The starting design was an 82-residue minibinder that sat against its target, a CARDB domain-containing protein from Haloarcula, using its first helix and two of its strands.

Target sequence: MQLTNTGSTTQEFEFTVTVDRETVYEETHTVAADEDGATVELDDALPDRQGTITIATTIAGTDISEETTFDDDNCYDVIVEYTGDNVVHWQSGSSDCDAFQ

Starting design: SRRRRILRVLEPILRNLAKDHGVSPATFDEMLRNVKDVASAIADLARRDPEAWKWVTYAFTVDGYTVIIRNDGGRLLMAMSR

On the binder's helix, P12, I13, N16 and L17 gathered around the target's Y76, Q91 and S92, while K19 and D20 reached the target's T68, T69 and D71. From the binder's strands, I68, R70, L77 and A79 surrounded the target's W90. Nearby, binder R75 formed a salt bridge with target D77, and binder M78 bonded backbone to backbone with target Q91. All structures and outcomes here were computed, and no affinity was measured. The starting sequence served as the first working design.

The first mutation, L17I, changed a helix leucine that rested against the target's Q91. Predicted affinity decreased. Isoleucine still touched Q91, but the binder's P12 and N16 lost their contacts with target Y76. A side chain that branches next to the backbone may have sat less comfortably in this helix.

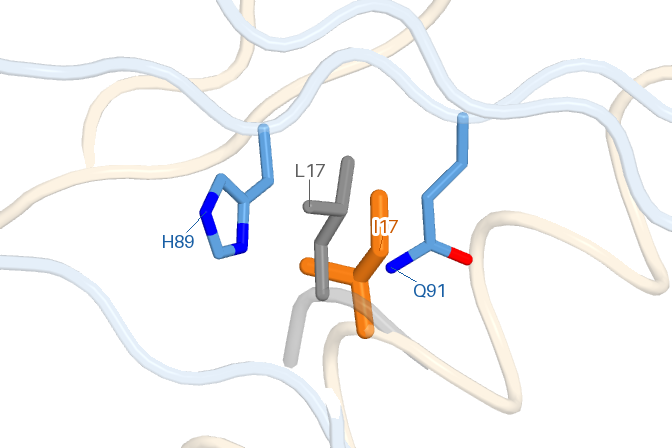
L17I near target H89 and Q91, with the old side chain in gray, the new one in orange and target residues in blue. Each close-up shows one of several predicted models, with close polar atoms joined by dashes; a bond that most other predictions lack is treated as absent in the text.

R70L replaced an arginine on the binder's second strand that lay against the target's W90. The result was a large decrease in predicted affinity. The complex could not be modelled reliably, so no contacts were available to explain why.

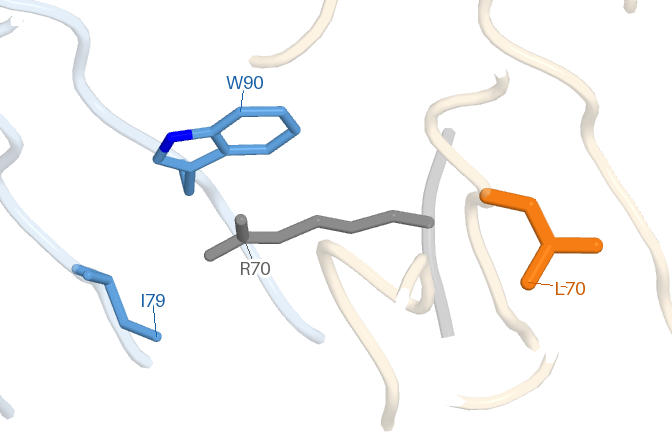
R70L overlaid on the earlier design's pose, with target I79 and W90.

On the third strand, A79P put proline in place of an alanine that also touched target W90. Predicted affinity decreased sharply, and no dependable binding arrangement emerged. Proline lacks a backbone amide hydrogen and restricts the chain's shape, so it may have distorted the strand right beside its pairing with the target.

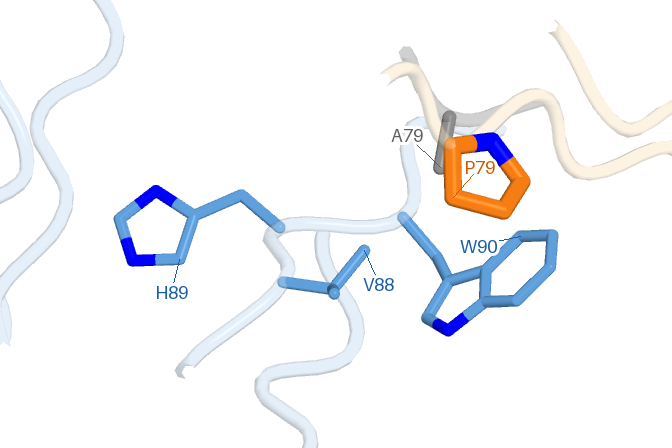
A79P superimposed on the earlier design's pose, with target V88, H89 and W90.

L17N returned to the leucine beside target Q91, and predicted affinity was essentially unchanged. The asparagine hydrogen-bonded to Q91, while binder N16 traded its bonds to Y76 and Q91 for bonds to the target backbone at T69 and D71. Binder P12 exchanged its packing on Y76 for a backbone hydrogen bond. Gains and losses seem to have balanced.

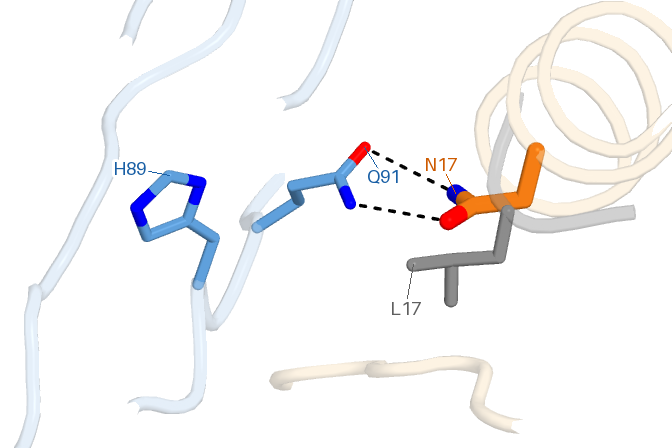
L17N beside target H89 and Q91.

A26S altered an alanine in the binder's second helix that had no lasting contact with the target. Predicted affinity held steady. Serine made no regular contact either, as might be expected of a small change away from the interface.

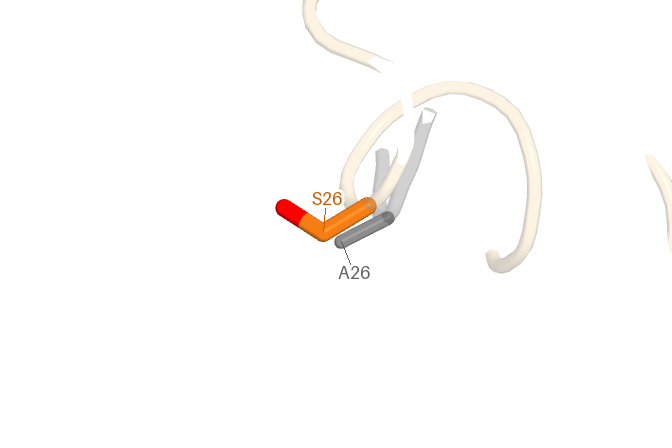
A26S, with no target residue close enough to be drawn.

Next came P12N, at a helix proline that leaned on the target's Y76. This left predicted affinity about where it was. Asparagine only grazed target N74 and Y76, suggesting that the proline's packing had contributed little.

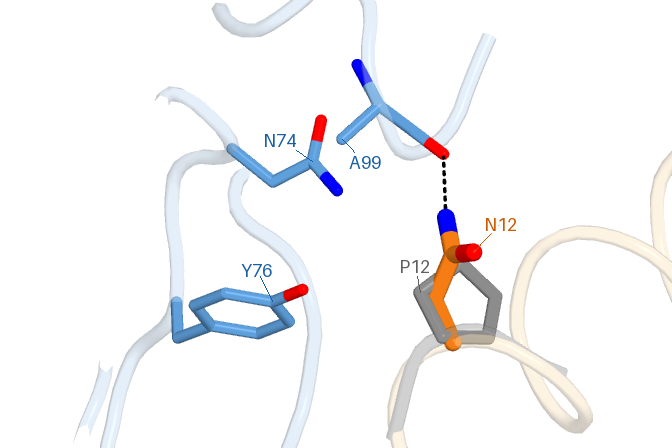
P12N with target N74, Y76 and A99.

A79L enlarged the strand alanine next to target W90. Predicted affinity decreased. Leucine touched both V88 and W90 on the target, but over on the binder's helix, P12 and N16 lost hold of Y76. The extra bulk may have nudged the binder out of its original seating.

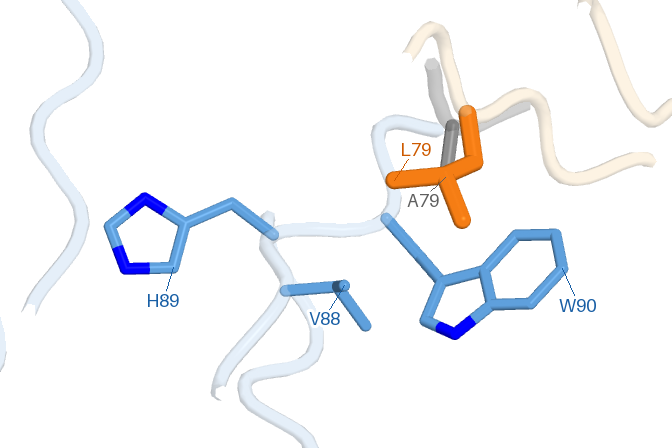
A79L alongside target V88, H89 and W90.

With K19M, methionine replaced the helix lysine that formed a salt bridge with the target's D71. A decrease in predicted affinity followed. Methionine lay against D71 but had no charge to pair with it, which was the likely cost. Elsewhere, binder R70 gained a salt bridge with target E81, while binder R75 lost its own with target D77.

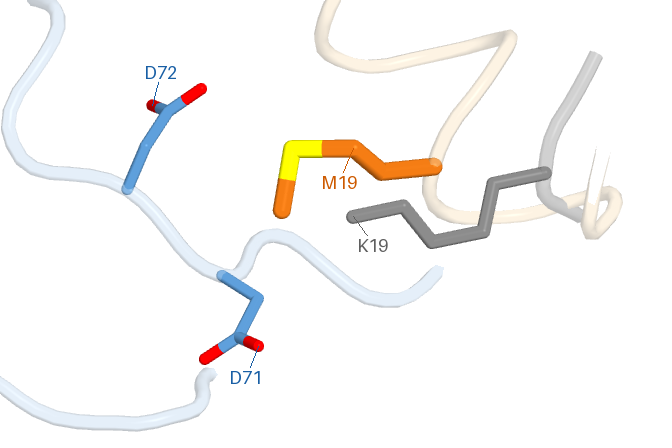
K19M near target D71 and D72.

M80F swapped a third-strand methionine that only brushed the target's E66. There was no appreciable change in predicted affinity. Phenylalanine made just a glancing contact with target V88, so this position was probably too peripheral for a ring to help.

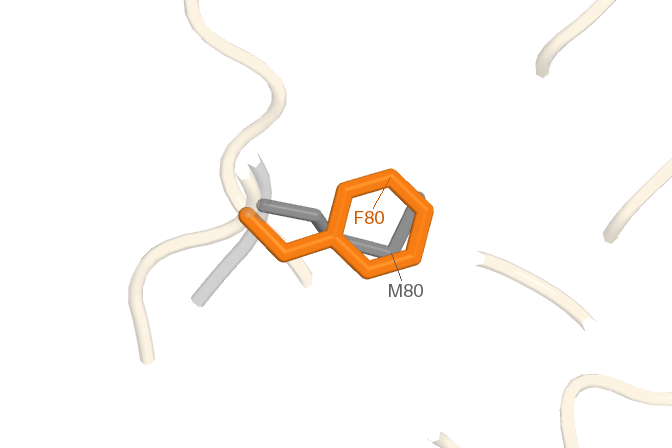
M80F, with no target residue near enough to appear.

The next design carried I13M, at a helix isoleucine nestled against the target's Y76, Q91 and S92. Predicted affinity decreased steeply. Methionine kept Q91 and S92 but no longer touched Y76. Its longer, more flexible chain may have filled the space less well than compact isoleucine.

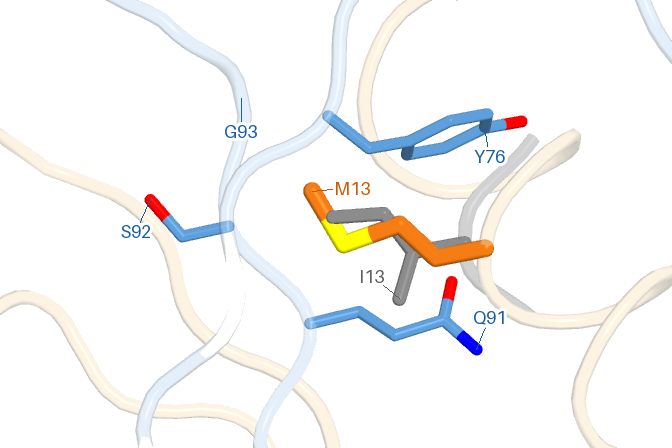
I13M among target Y76, Q91, S92 and G93.

One helical turn along, N16F replaced an asparagine that hydrogen-bonded to target Y76 and Q91. This brought a large decrease in predicted affinity. The ring touched the target's T68, T69, F70, Y76 and Q91, and binder R70 picked up a salt bridge with target E81. Broader contact apparently could not make up for the lost hydrogen bonds, and burying the target's polar groups without a partner may have added to the cost.

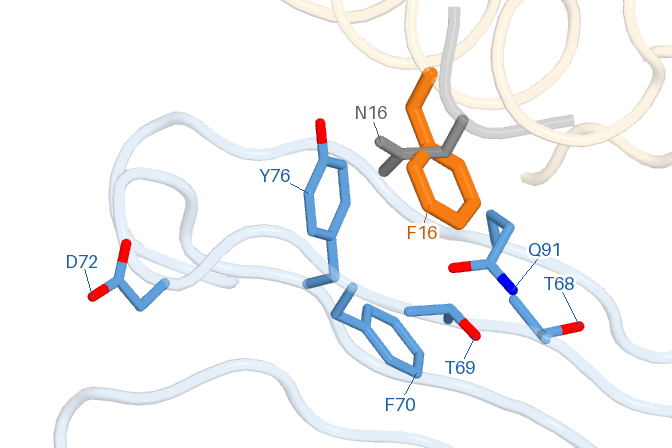
N16F with target T68, T69, F70, D72, Y76 and Q91.

M78L changed the strand residue whose backbone paired with that of target Q91. Here predicted affinity decreased substantially. The backbone bond survived, but binder N16 lost its hydrogen bond to Q91 and binder P12 came away from Y76. Leucine's branched shape may have disturbed how the binder's helix and strand sat together.

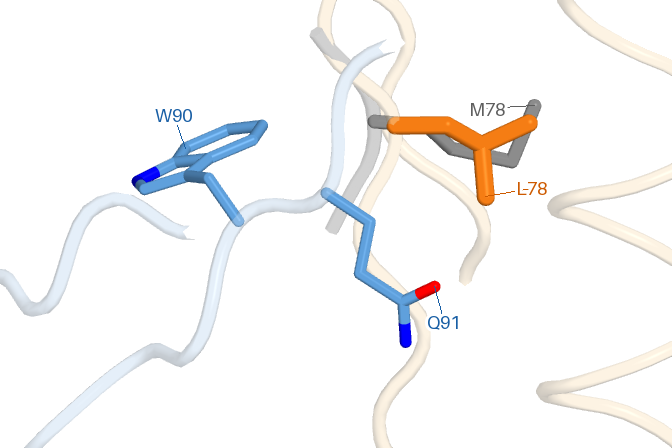
M78L next to target W90 and Q91.

K19R revisited the lysine paired with target D71. Predicted affinity increased, and this became the working design. Arginine kept the salt bridge and added a hydrogen bond to the backbone of target T69, probably because its broad, charged tip can serve several partners at once. Binder P12 stopped packing on Y76, again suggesting that this contact was dispensable.

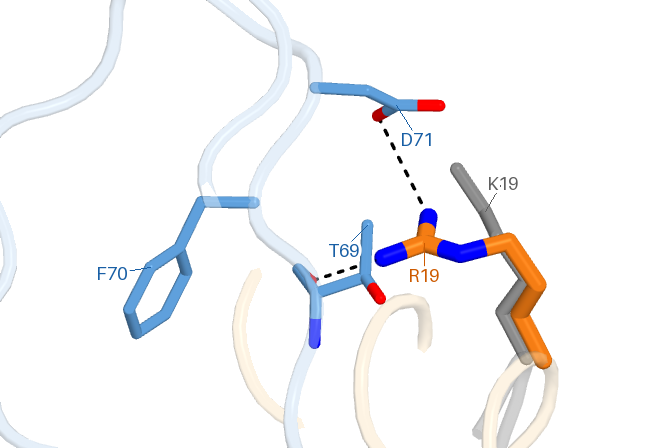
K19R with target T69, F70 and D71.

With K19R in place, R70V changed the strand arginine lying against target W90. Predicted affinity increased, so both mutations were carried forward in the working design. Valine kept the W90 contact. On the binder's helix, R19 now also packed against target T69 and H21 hydrogen-bonded to target E66, although I13 lost touch with Y76.

Simply removing the charge was unlikely to be the explanation, given how leucine had fared here. Valine is shorter and favors strands, which may have let the binder settle better. However, leucine had been tried without K19R, so the comparison was imperfect.

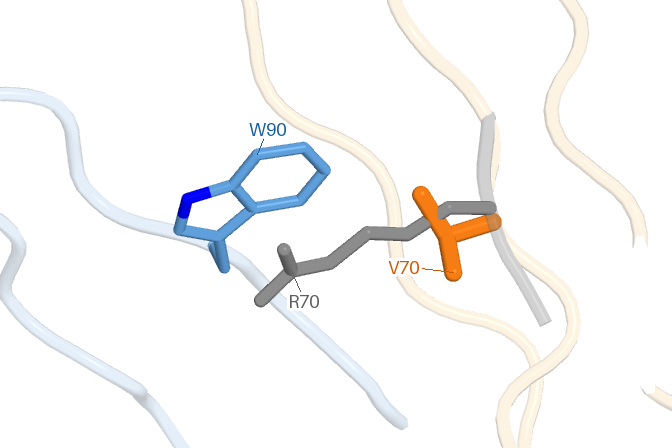
R70V beside target W90.

L77Q put a polar side chain in place of the strand leucine that packed against the target's I79, W90 and S92. Predicted affinity decreased greatly relative to the working design, and the model gave no trustworthy placement for the binder. Glutamine was probably a poor match for the nonpolar surfaces of I79 and W90.

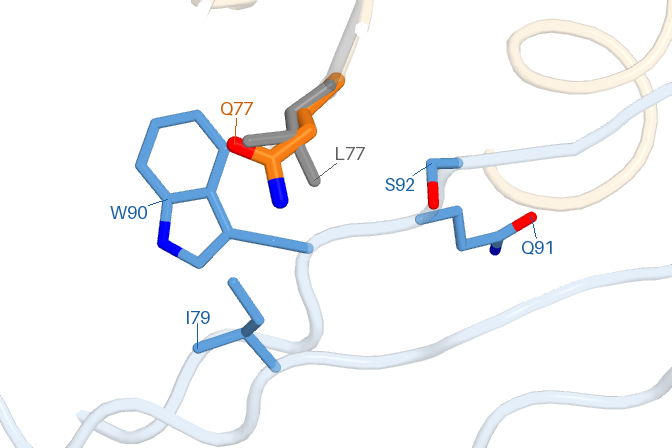
L77Q overlaid on the earlier design's pose, with target I79, W90, Q91 and S92.

M78V introduced valine at the methionine whose backbone bonded to target Q91. The outcome was a decrease in predicted affinity. That bond remained, binder I13 regained Y76, and binder R75 hydrogen-bonded to target S92. However, the binder lost packing from L17 to Q91, R19 to T69 and L77 to S92. As with leucine, a branched replacement may have shifted the surrounding interface while sparing the backbone pairing.

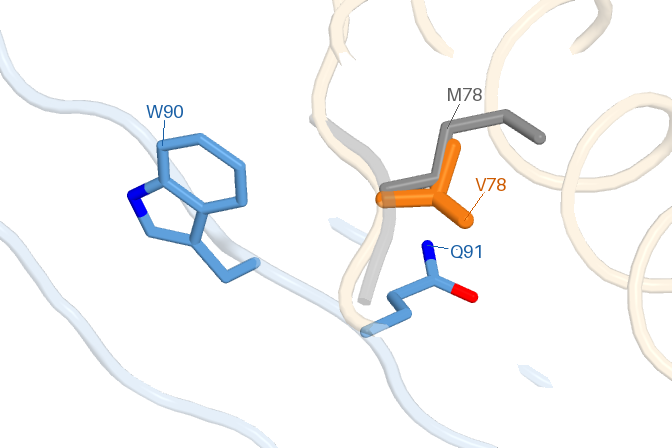
M78V with target W90 and Q91.

The best design overall was K19R+R70V, with a confidently modelled interface and a large increase in predicted affinity over the start.

Final design: SRRRRILRVLEPILRNLARDHGVSPATFDEMLRNVKDVASAIADLARRDPEAWKWVTYAFTVDGYTVIIVNDGGRLLMAMSR

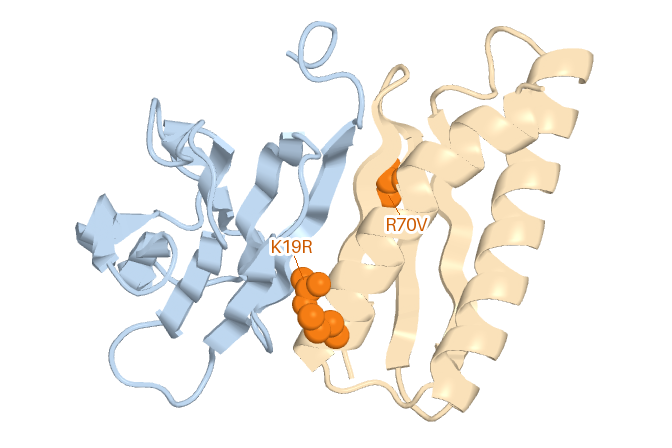
The whole final complex, with the target in pale blue, the binder in pale orange and the side chains that differ from the start as orange spheres.

For this target, the predictions favored a nonpolar cluster around its W90, supplied by the binder's I68, V70, L77 and A79. The preferred side chains were valine at 70, leucine at 77 and a small alanine at 79. Beside them, binder M78 paired its backbone with target Q91, and binder R75 met target D77.

On the helix, the predictions favored a mix of packing and polar bonds: isoleucine at 13 against target Q91 and S92, asparagine at 16 to bond with Y76 and Q91, and arginine at 19 to engage both D71 and the T69 backbone. Binder D20 and H21 extended this network to target T68, T69 and E66. Position 17 accepted leucine or asparagine, and positions 12, 26 and 80 tolerated the substitutions tried.

The changes to avoid, by these predictions, were methionine at 13 or 19, an aromatic ring at 16, isoleucine at 17, leucine at 70, glutamine at 77, leucine or valine at 78, and proline or leucine at 79. Touching more of the target was not enough, and the favored side chains were those that appeared to match its local shape and polarity.